Researcher: The target is the tyrosine recombinase XerC from Varibaculum.

Target sequence: MEKGGGLRMRAAKRGQVLEDYRHYLKYAKAFSEASIKAYLADLRGWLDHCHIKEEESILPACSLPAARNWLAQLRAEGQSNTTIARKIAALRAFSKWAKQNQVVETDFAKQLRTPKTAKNLPHLLSIDQAKQLLAWCESQADNDAVMARDWAIFELIYATGARVGEICALLPEDIDFEARTVRLWGKGSKERIVPFSPQAAKALRFYLQAARGELQKSASSDALFLGAQGGAVSERIVRGRLHRACALAGVPDLGPHGLRHSMASHMLEGGADLRVIQEMLGHSALSTTQRYTHVDAHRIIGAYQQAFPRA

Starting binder: MKPSEVFYKLSERKAKENGLESPSSSYDPDSEEDREFYDAHMEDVFDEWIENYDELKKEFESE

Predicted starting complex, target first:
């Protein structure tokens, strides 16, 4: 206890403790980098509030009074009960880990209470809700180039299950209009060729013919989907645009994951083989193949045409 | 059990691992920070769900 104080103080330094927690989240809990980033951001906010510098011990912040002071400040800043509940959960998870790893003597956040929230959001759209969202996006596409872009993006995500990062990385040459396929680059630079719907083709053609040139301005980005400044559109922008489109179209609020989930669920319900869906989504759990054969492409296209609602 | 029900049950389990009650009740659509957190969580859930769908469906149906 006291004899280990010097080592515990060095292990309790903000920079080292957060790095150790990051490793725990990544390797013990198998969280994605995005989830780890979000959790660490909450903890950094707490430690910043307590004025703990990178080289300093976190121990002065590791108390119930200090945690409550942070949360009271968040409330004073106008953060919602839902946001505060998330931050409490992040701190409670860290406090439990810190106790288990002897960084702290007590689970100091164990007694924090989460404010009650009543809102439950759906995790996907029904086939009719997906149609409603995309029809609304289409109805807006003539209004300006950004609307035309959004329509093409959301049609393509629903049609292919592509991750938003994959969408933002697309180049025009990745689209094969004759075959109605798109080339996607997934984790580990693995290539896959995925079919898309006639509706996605329509939206893509409209975007390319009527809108992309307007967004390009004087910028020289090679990206398929451009931001308002002419560079490649960012994931953050796409996410925000989709949440807004859901609200305006009168469908459940969800992010790009919800369109991906809707696509996969609709394919499964339409009778598609799970292995086909996994290949389309860039998940090859059983094999690490780096290329498709023409036989695999025909099987995937056939299953897609049979199972996808808009095929 | 529908694919979406399997997804929902997995989402609830992963939320409990993070000390959350439910991702849908931990989400403020007016908060960019919450949208980023929610989307990150759901991407993790999605990846696990699609990779392990048959096993998860069988597991949850036996409850």
């Amino acid at each position: 206890m006291e004899k280990g104080g010097g080592l515990r103080m060095r292990a309790a330094k903000r920079g080292q403790v957060l790095e150790d927690y990051r490793h725990y989240l990544k390797y013990a809990k198998a969280f994605s980098e995005a989830s780890i980033k979000a959790y660490l951001a909450d903890l950094r906010g707490w430690l910043d509030h307590c004025h703990i510098k990178e080289e300093e011990s976190i121990l002065p912040a590791c108390s119930l009074p200090a945690a409550r002071n942070w949360l009271a400040q968040l409330r004073a800043e106008g953060q919602s009960n839902t946001t505060i509940a998330r931050k409490i959960a992040a701190l409670r998870a860290f406090s439990k880990w810190a106790k288990q790893n002897q960084v702290v003597e007590t689970d100091f956040a164990k007694q924090l209470r989460t404010p009650k929230t009543a809102k439950n959001l759906p995790h996907l759209l029904s086939i009719d809700q997906a149609k409603q969202l995309l029809a609304w996006c289409e109805s807006q596409a003539d209004n300006d180039a950004v609307m035309a872009r959004d329509w093409a993006i959301f049609e393509l995500i629903y049609a292919t299950g592509a991750r938003v990062g994959e969408i933002c990385a697309l180049l025009p040459e990745d689209i094969d209009f004759e075959a109605r396929t798109v080339r996607l680059w997934g984790k580990g630079s693995k290539e896959r060729i995925v079919p898309f719907s006639p509706q996605a083709a329509k939206a893509l053609r409209f975007y390319l013919q009527a809108a992309r040139g307007e967004l390009q301005k004087s910028a020289s980005s090679d990206a398929l989907f451009l931001g308002a400044q002419g560079g490649a559109v960012s994931e953050r922008i796409v996410r925000g645009r989709l949440h807004r489109a859901c609200a305006l179209a009168g469908v459940p609020d969800l992010g790009p994951h919800g369109l991906r989930h809707s696509m996969a669920s609709h394919m499964l319900e339409g009778g598609a083989d799970l292995r086909v869906i996994q290949e389309m989504l860039g998940h090859s759990a059983l094999s690490t193949t780096q290329r498709y054969t023409h036989v695999d492409a025909h099987r995937i296209i056939g299953a897609y045409q049979q199972a996808f609602p808009r095929a | 059990m529908k694919p979406s029900e399997v997804f929902y049950k997995l989402s609830e389990r992963k939320a409990k691992e993070n000390g959350l009650e439910s991702p849908s009740s931990s989400y403020d659509p007016d908060s960019e920070e919450d949208r980023e957190f929610y989307d990150a969580h759901m991407e993790d859930v999605f990846d696990e769900w699609i990779e392990n769908y048959d096993e998860l469906k069988k597991e949850f149906e036996s409850e």

Modeller: Every structure and outcome here is a computed prediction, untested by experiment.

Researcher: The first candidate puts glutamine in place of Ser22, a loop residue with no lasting target contact, and methionine in place of Ile50, which meets the target's Gln278, Leu281 and His283 from helix 2. What happens?

Modeller: The pair is predicted to be harmless, but the starting design remains the baseline. Gln22 finds no partner, while Met50 keeps those neighbours and adds target Ile277, apparently replacing one adequate hydrophobic side chain with another.

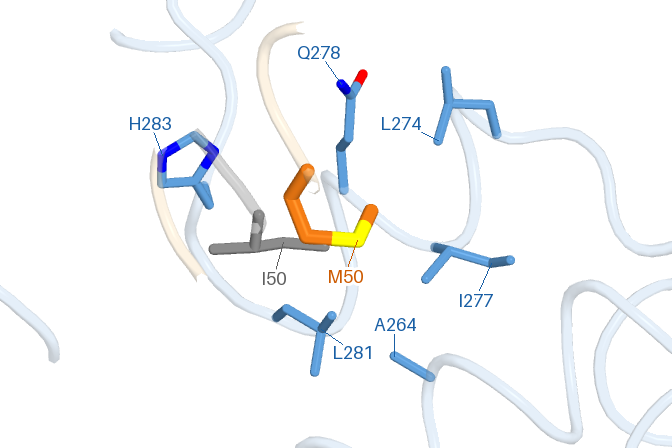
Methionine in place of Ile50 near target Ile277, Gln278, Leu281 and His283, with the old side chain gray, the new orange and the target's residues blue. Here and below, any dashes link polar atoms that lie close in one sampled model; some don't hold up in repeat predictions, and the text doesn't count them.

Researcher: What about glycine in place of Ser24, in the loop against target Asn120, with asparagine in place of Asp47, which on helix 2 pairs with target Arg163 and hydrogen-bonds to His283?

Modeller: This outperforms the baseline in silico and replaces it. The Asn120 contact and Arg163 salt bridge disappear, Asn47 keeps the His283 bond, and binder Glu43 gains one to target His261. Loop flexibility or reduced charge might help, but neither swap is isolated.

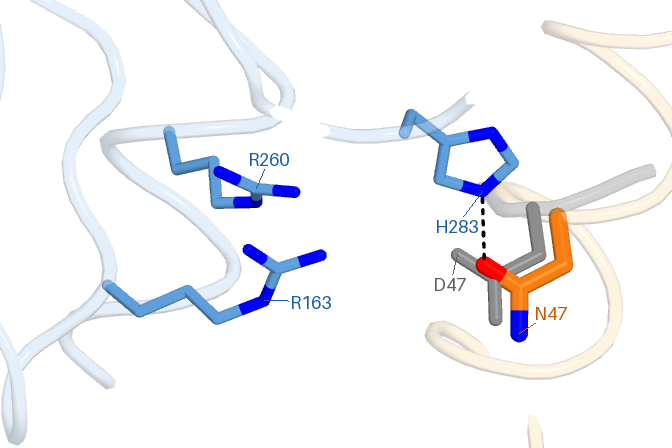
Asparagine in place of Asp47, with target Arg163, Arg260 and His283.

Researcher: And glutamine in place of Met42, which leans from helix 2 onto target His123?

Modeller: The modelled interaction is about as strong, so methionine stays. Glutamine hydrogen-bonds to the target's His123 backbone and His261, perhaps only repaying the cost of taking its amide out of water.

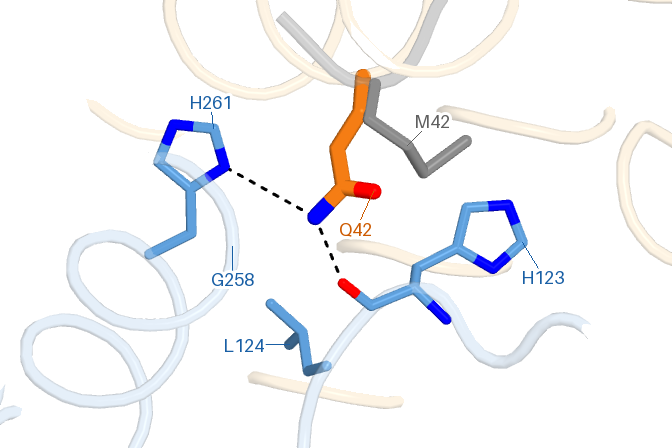
Glutamine in place of Met42, with target His123 and His261.

Researcher: Pro3, at the start of helix 1, rests against target Leu268 and Glu269. How does glutamine in its place fare?

Modeller: The modelled interface deteriorates sharply. Glutamine touches the same residues, although binder Tyr53 loses target Leu268. The contacts explain little; proline's rigid ring may help set the start of the helix.

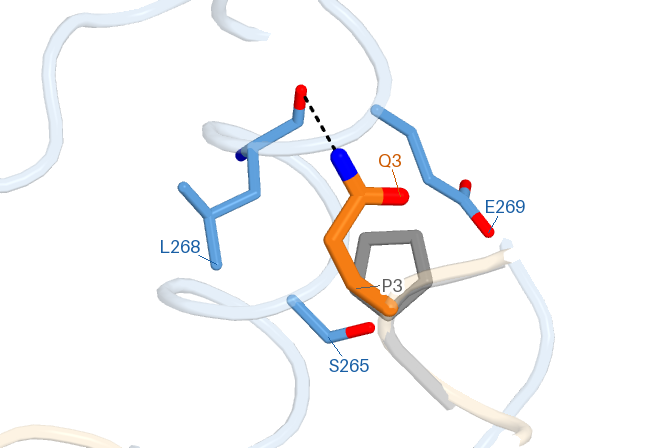
Glutamine in place of Pro3, with target Leu268 and Glu269.

Researcher: Next is valine in place of Leu20, a loop contact with target Ala89, and leucine in place of Phe37, on helix 2 against target Ala38, Tyr39 and Arg86.

Modeller: The candidate ties in silico, and the baseline stands. Both smaller side chains lose their contacts, but the binder shifts, bringing its Tyr38 to target Leu121 and its Asp39 to target His257, which may compensate.

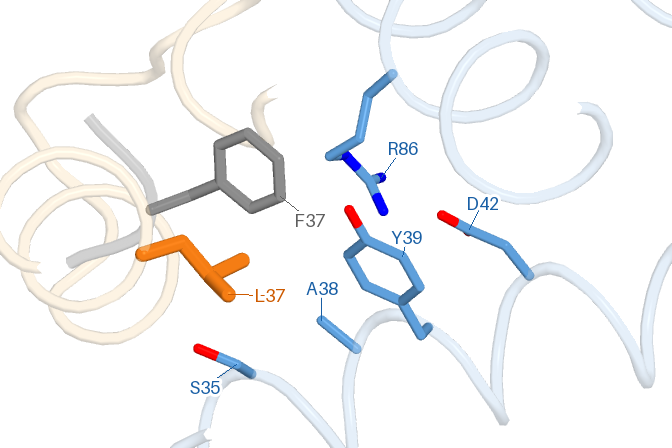
Leucine in place of Phe37, with target Ala38, Tyr39 and Arg86.

Researcher: Suppose glutamine in place of Pro3, beside target Leu268 and Glu269, comes with tyrosine in place of Phe7, on helix 1 against target His123 and Leu124?

Modeller: That is predicted to destabilize the complex greatly. Tyr7 keeps its neighbours and adds a hydrogen bond to target His261, while Gln3 loses Glu269. Losing proline is the likely cause, since that swap does badly alone.

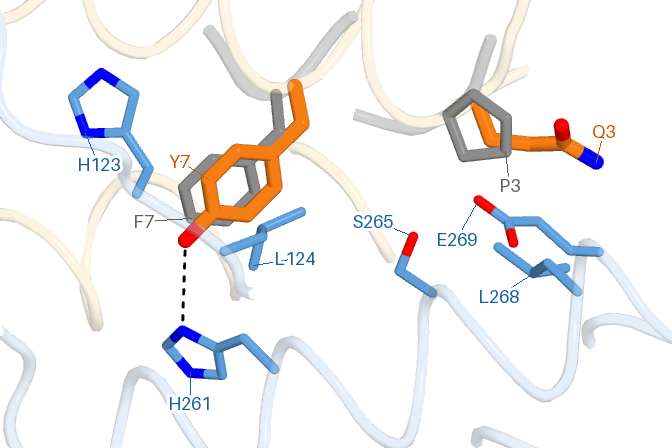
Tyrosine in place of Phe7 and glutamine in place of Pro3, with target His123, His261 and Leu268.

Researcher: What of lysine in place of Pro3, by the target's Leu268 and acidic Glu269?

Modeller: It underperforms badly in silico. The binder cannot be placed reliably, so there are no contacts to interpret. A nearby opposite charge seems insufficient to make up for proline.

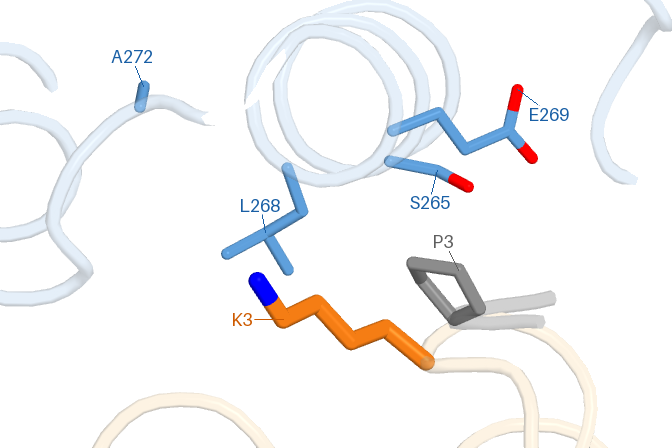
Lysine in place of Pro3, with target Leu268, Glu269 and Ala272.

Researcher: And tyrosine in place of Asp39, a helix 2 residue with no consistent target partner in the baseline?

Modeller: The modelled interface improves, making this the baseline. The new tyrosine hydrogen-bonds to target Asp253 and lies along the loop from there to Pro256. Its ring probably covers surface that aspartate cannot reach, while removing a negative charge near Asp253.

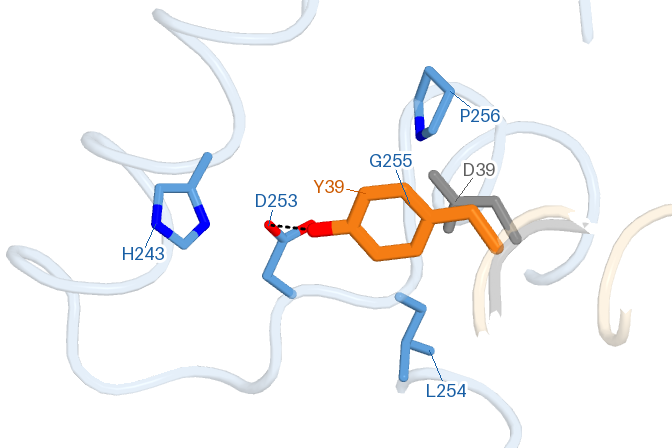
Tyrosine in place of Asp39, with target Asp253, Leu254, Gly255 and Pro256.

Researcher: On helix 2, Asp34 hydrogen-bonds to target Thr83 and forms a salt bridge with Arg86. What does tryptophan in its place do?

Modeller: It is predicted to be harmful. Tryptophan holds neither partner, and binder Glu33 loses its salt bridge to target Lys87. This basic patch appears to suit a small acid.

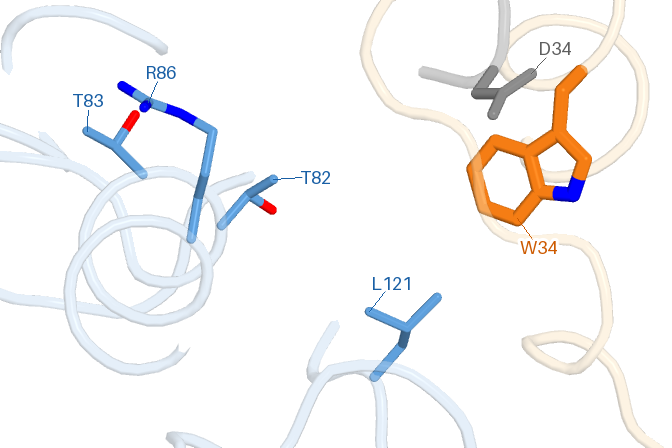
Tryptophan in place of Asp34, with target Thr83 and Arg86.

Researcher: Further along that helix, take proline in place of Asn47, which bonds to target His283, and methionine in place of Tyr53, which covers target Leu268 and Leu274.

Modeller: The modelled interaction gets much weaker. Pro47 only grazes His283, and Met53 retains just Leu274. Proline may distort the helix and methionine may cover less surface, but their effects cannot be separated.

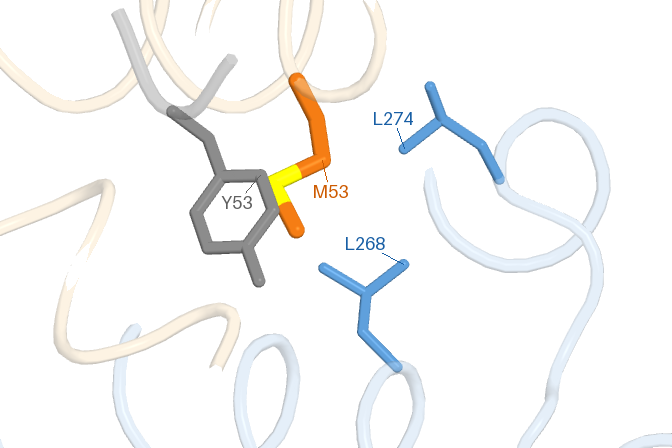
Methionine in place of Tyr53, with target Leu268 and Leu274.

Researcher: How about tryptophan in place of Glu12, which just brushes target His123 from helix 1?

Modeller: It underperforms the baseline in silico. Tryptophan finds no stable partner, and the binder's Tyr38 and Tyr39 lose contacts with target Pro122 and Pro256, respectively. The effect may be indirect.

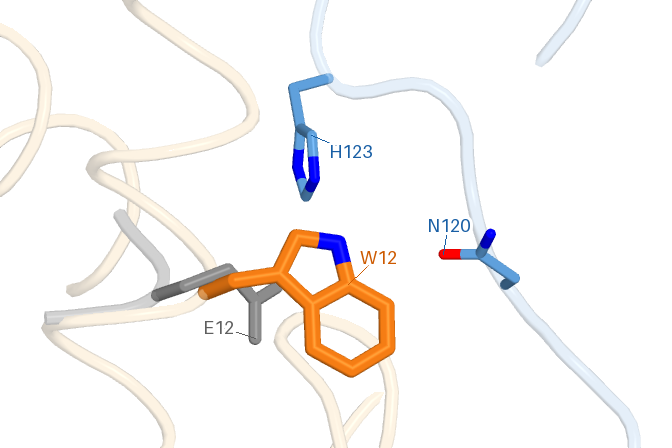
Tryptophan in place of Glu12, with target Asn120 and His123.

Researcher: And asparagine in place of Arg35, which stretches from helix 2 to target His243?

Modeller: This swap is predicted to be very harmful. Asn35 has no lasting contact, and binder Asn18 lets go of target Tyr39. Arginine's reach may help hold the binder in position.

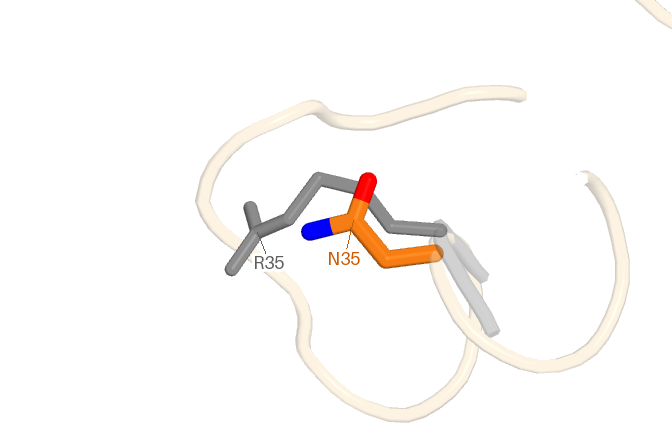
Asparagine in place of Arg35, with the old binder overlaid on the new pose and no target residue near enough to draw.

Researcher: What happens with lysine in place of Trp49, on helix 2 against target Ala264, Ser265 and Leu268?

Modeller: The modelled interface deteriorates severely, leaving no trustworthy arrangement of the complex. A flexible, charged side chain is probably a poor substitute for a broad ring on this largely nonpolar patch.

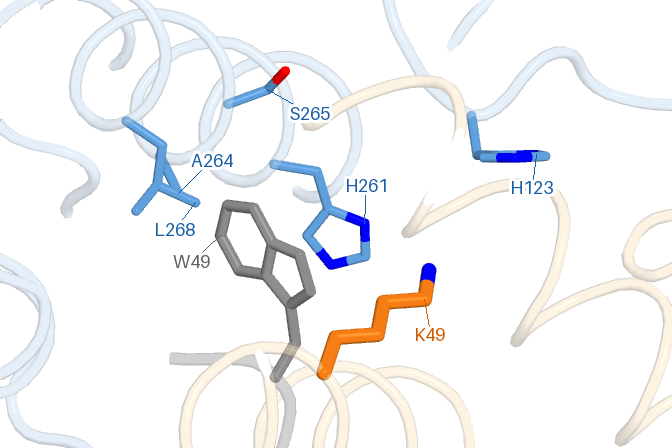
Lysine in place of Trp49, with target Ala264, Ser265 and Leu268.

Researcher: With Tyr39 now in the binder, how does glutamine in place of Pro3 fare? The proline still meets target Leu268 and Glu269.

Modeller: Again the modelled interaction gets far weaker. Gln3 keeps only Leu268, and binder Ser11 loses target His123. The tyrosine apparently does not relieve the need for proline.

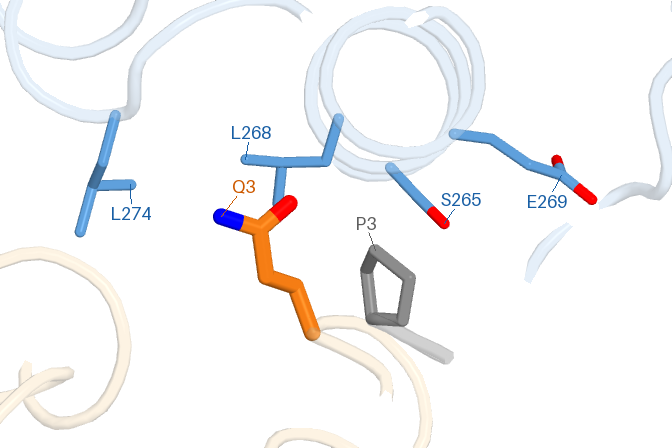
Glutamine in place of Pro3, with target Leu268, Glu269 and Leu274.

Researcher: Consider glutamate in place of Pro3, at that same patch, with aspartate in place of Ala40, which sits on helix 2 against target Ala34 and Ser35.

Modeller: Together they are predicted to destabilize the complex strongly. Glu3 touches only Leu268, and Asp40 loses alanine's contacts. Repulsion from target Glu269 or a poor fit at position 40 could contribute, though losing proline may suffice.

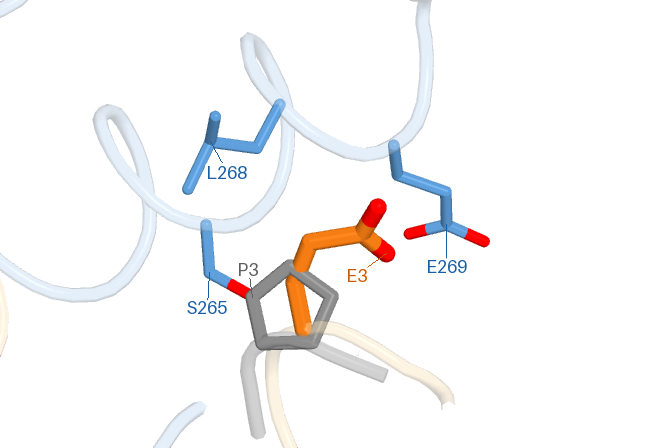
Glutamate in place of Pro3, with target Ser265, Leu268 and Glu269.

Researcher: And alanine in place of Pro3, by target Leu268 and Glu269, with valine in place of Ile50, against target Gln278, Leu281 and His283?

Modeller: The candidate underperforms by a wide margin in silico. Ala3 keeps both neighbours and adds a backbone hydrogen bond to Glu269, while Val50 loses Leu281. That fits a role for proline's rigidity, but the shorter valine may share the blame.

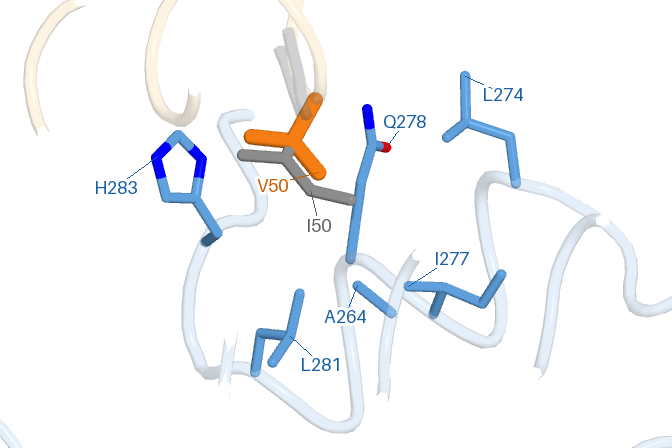
Valine in place of Ile50, with target Gln278, Leu281 and His283.

Researcher: Which design comes out best overall?

Modeller: The one with glycine in place of Ser24, tyrosine in place of Asp39 and asparagine in place of Asp47. It far outperforms the start in silico, with a confidently predicted interface.

Final binder: MKPSEVFYKLSERKAKENGLESPGSSYDPDSEEDREFYYAHMEDVFNEWIENYDELKKEFESE

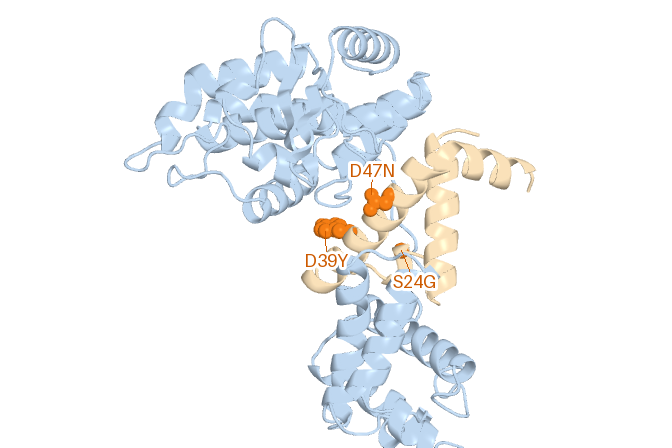
The final complex, with the target pale blue, the binder pale orange and side chains that differ from the start as orange spheres.

Researcher: So what does this target want from a binder?

Modeller: The predictions favor proline at binder position 3 and a large aromatic at 49, both against the target surface around Leu268. They also favor a small acid at 34 for target Thr83 and Arg86, a long arginine at 35 for target His243, and tyrosine at 39 along the target's Asp253 loop. Binder Gly24 and Asn47 are supported only as a pair. Positions 20, 22, 37 and 42 appear more tolerant, and 50 accepts methionine as well as isoleucine.

They argue against replacing Pro3, putting lysine at 49, shortening Arg35 to asparagine, or adding tryptophan at 12 or 34, and less certainly against proline within helix 2. Extra hydrogen bonds alone do not ensure stronger predicted binding.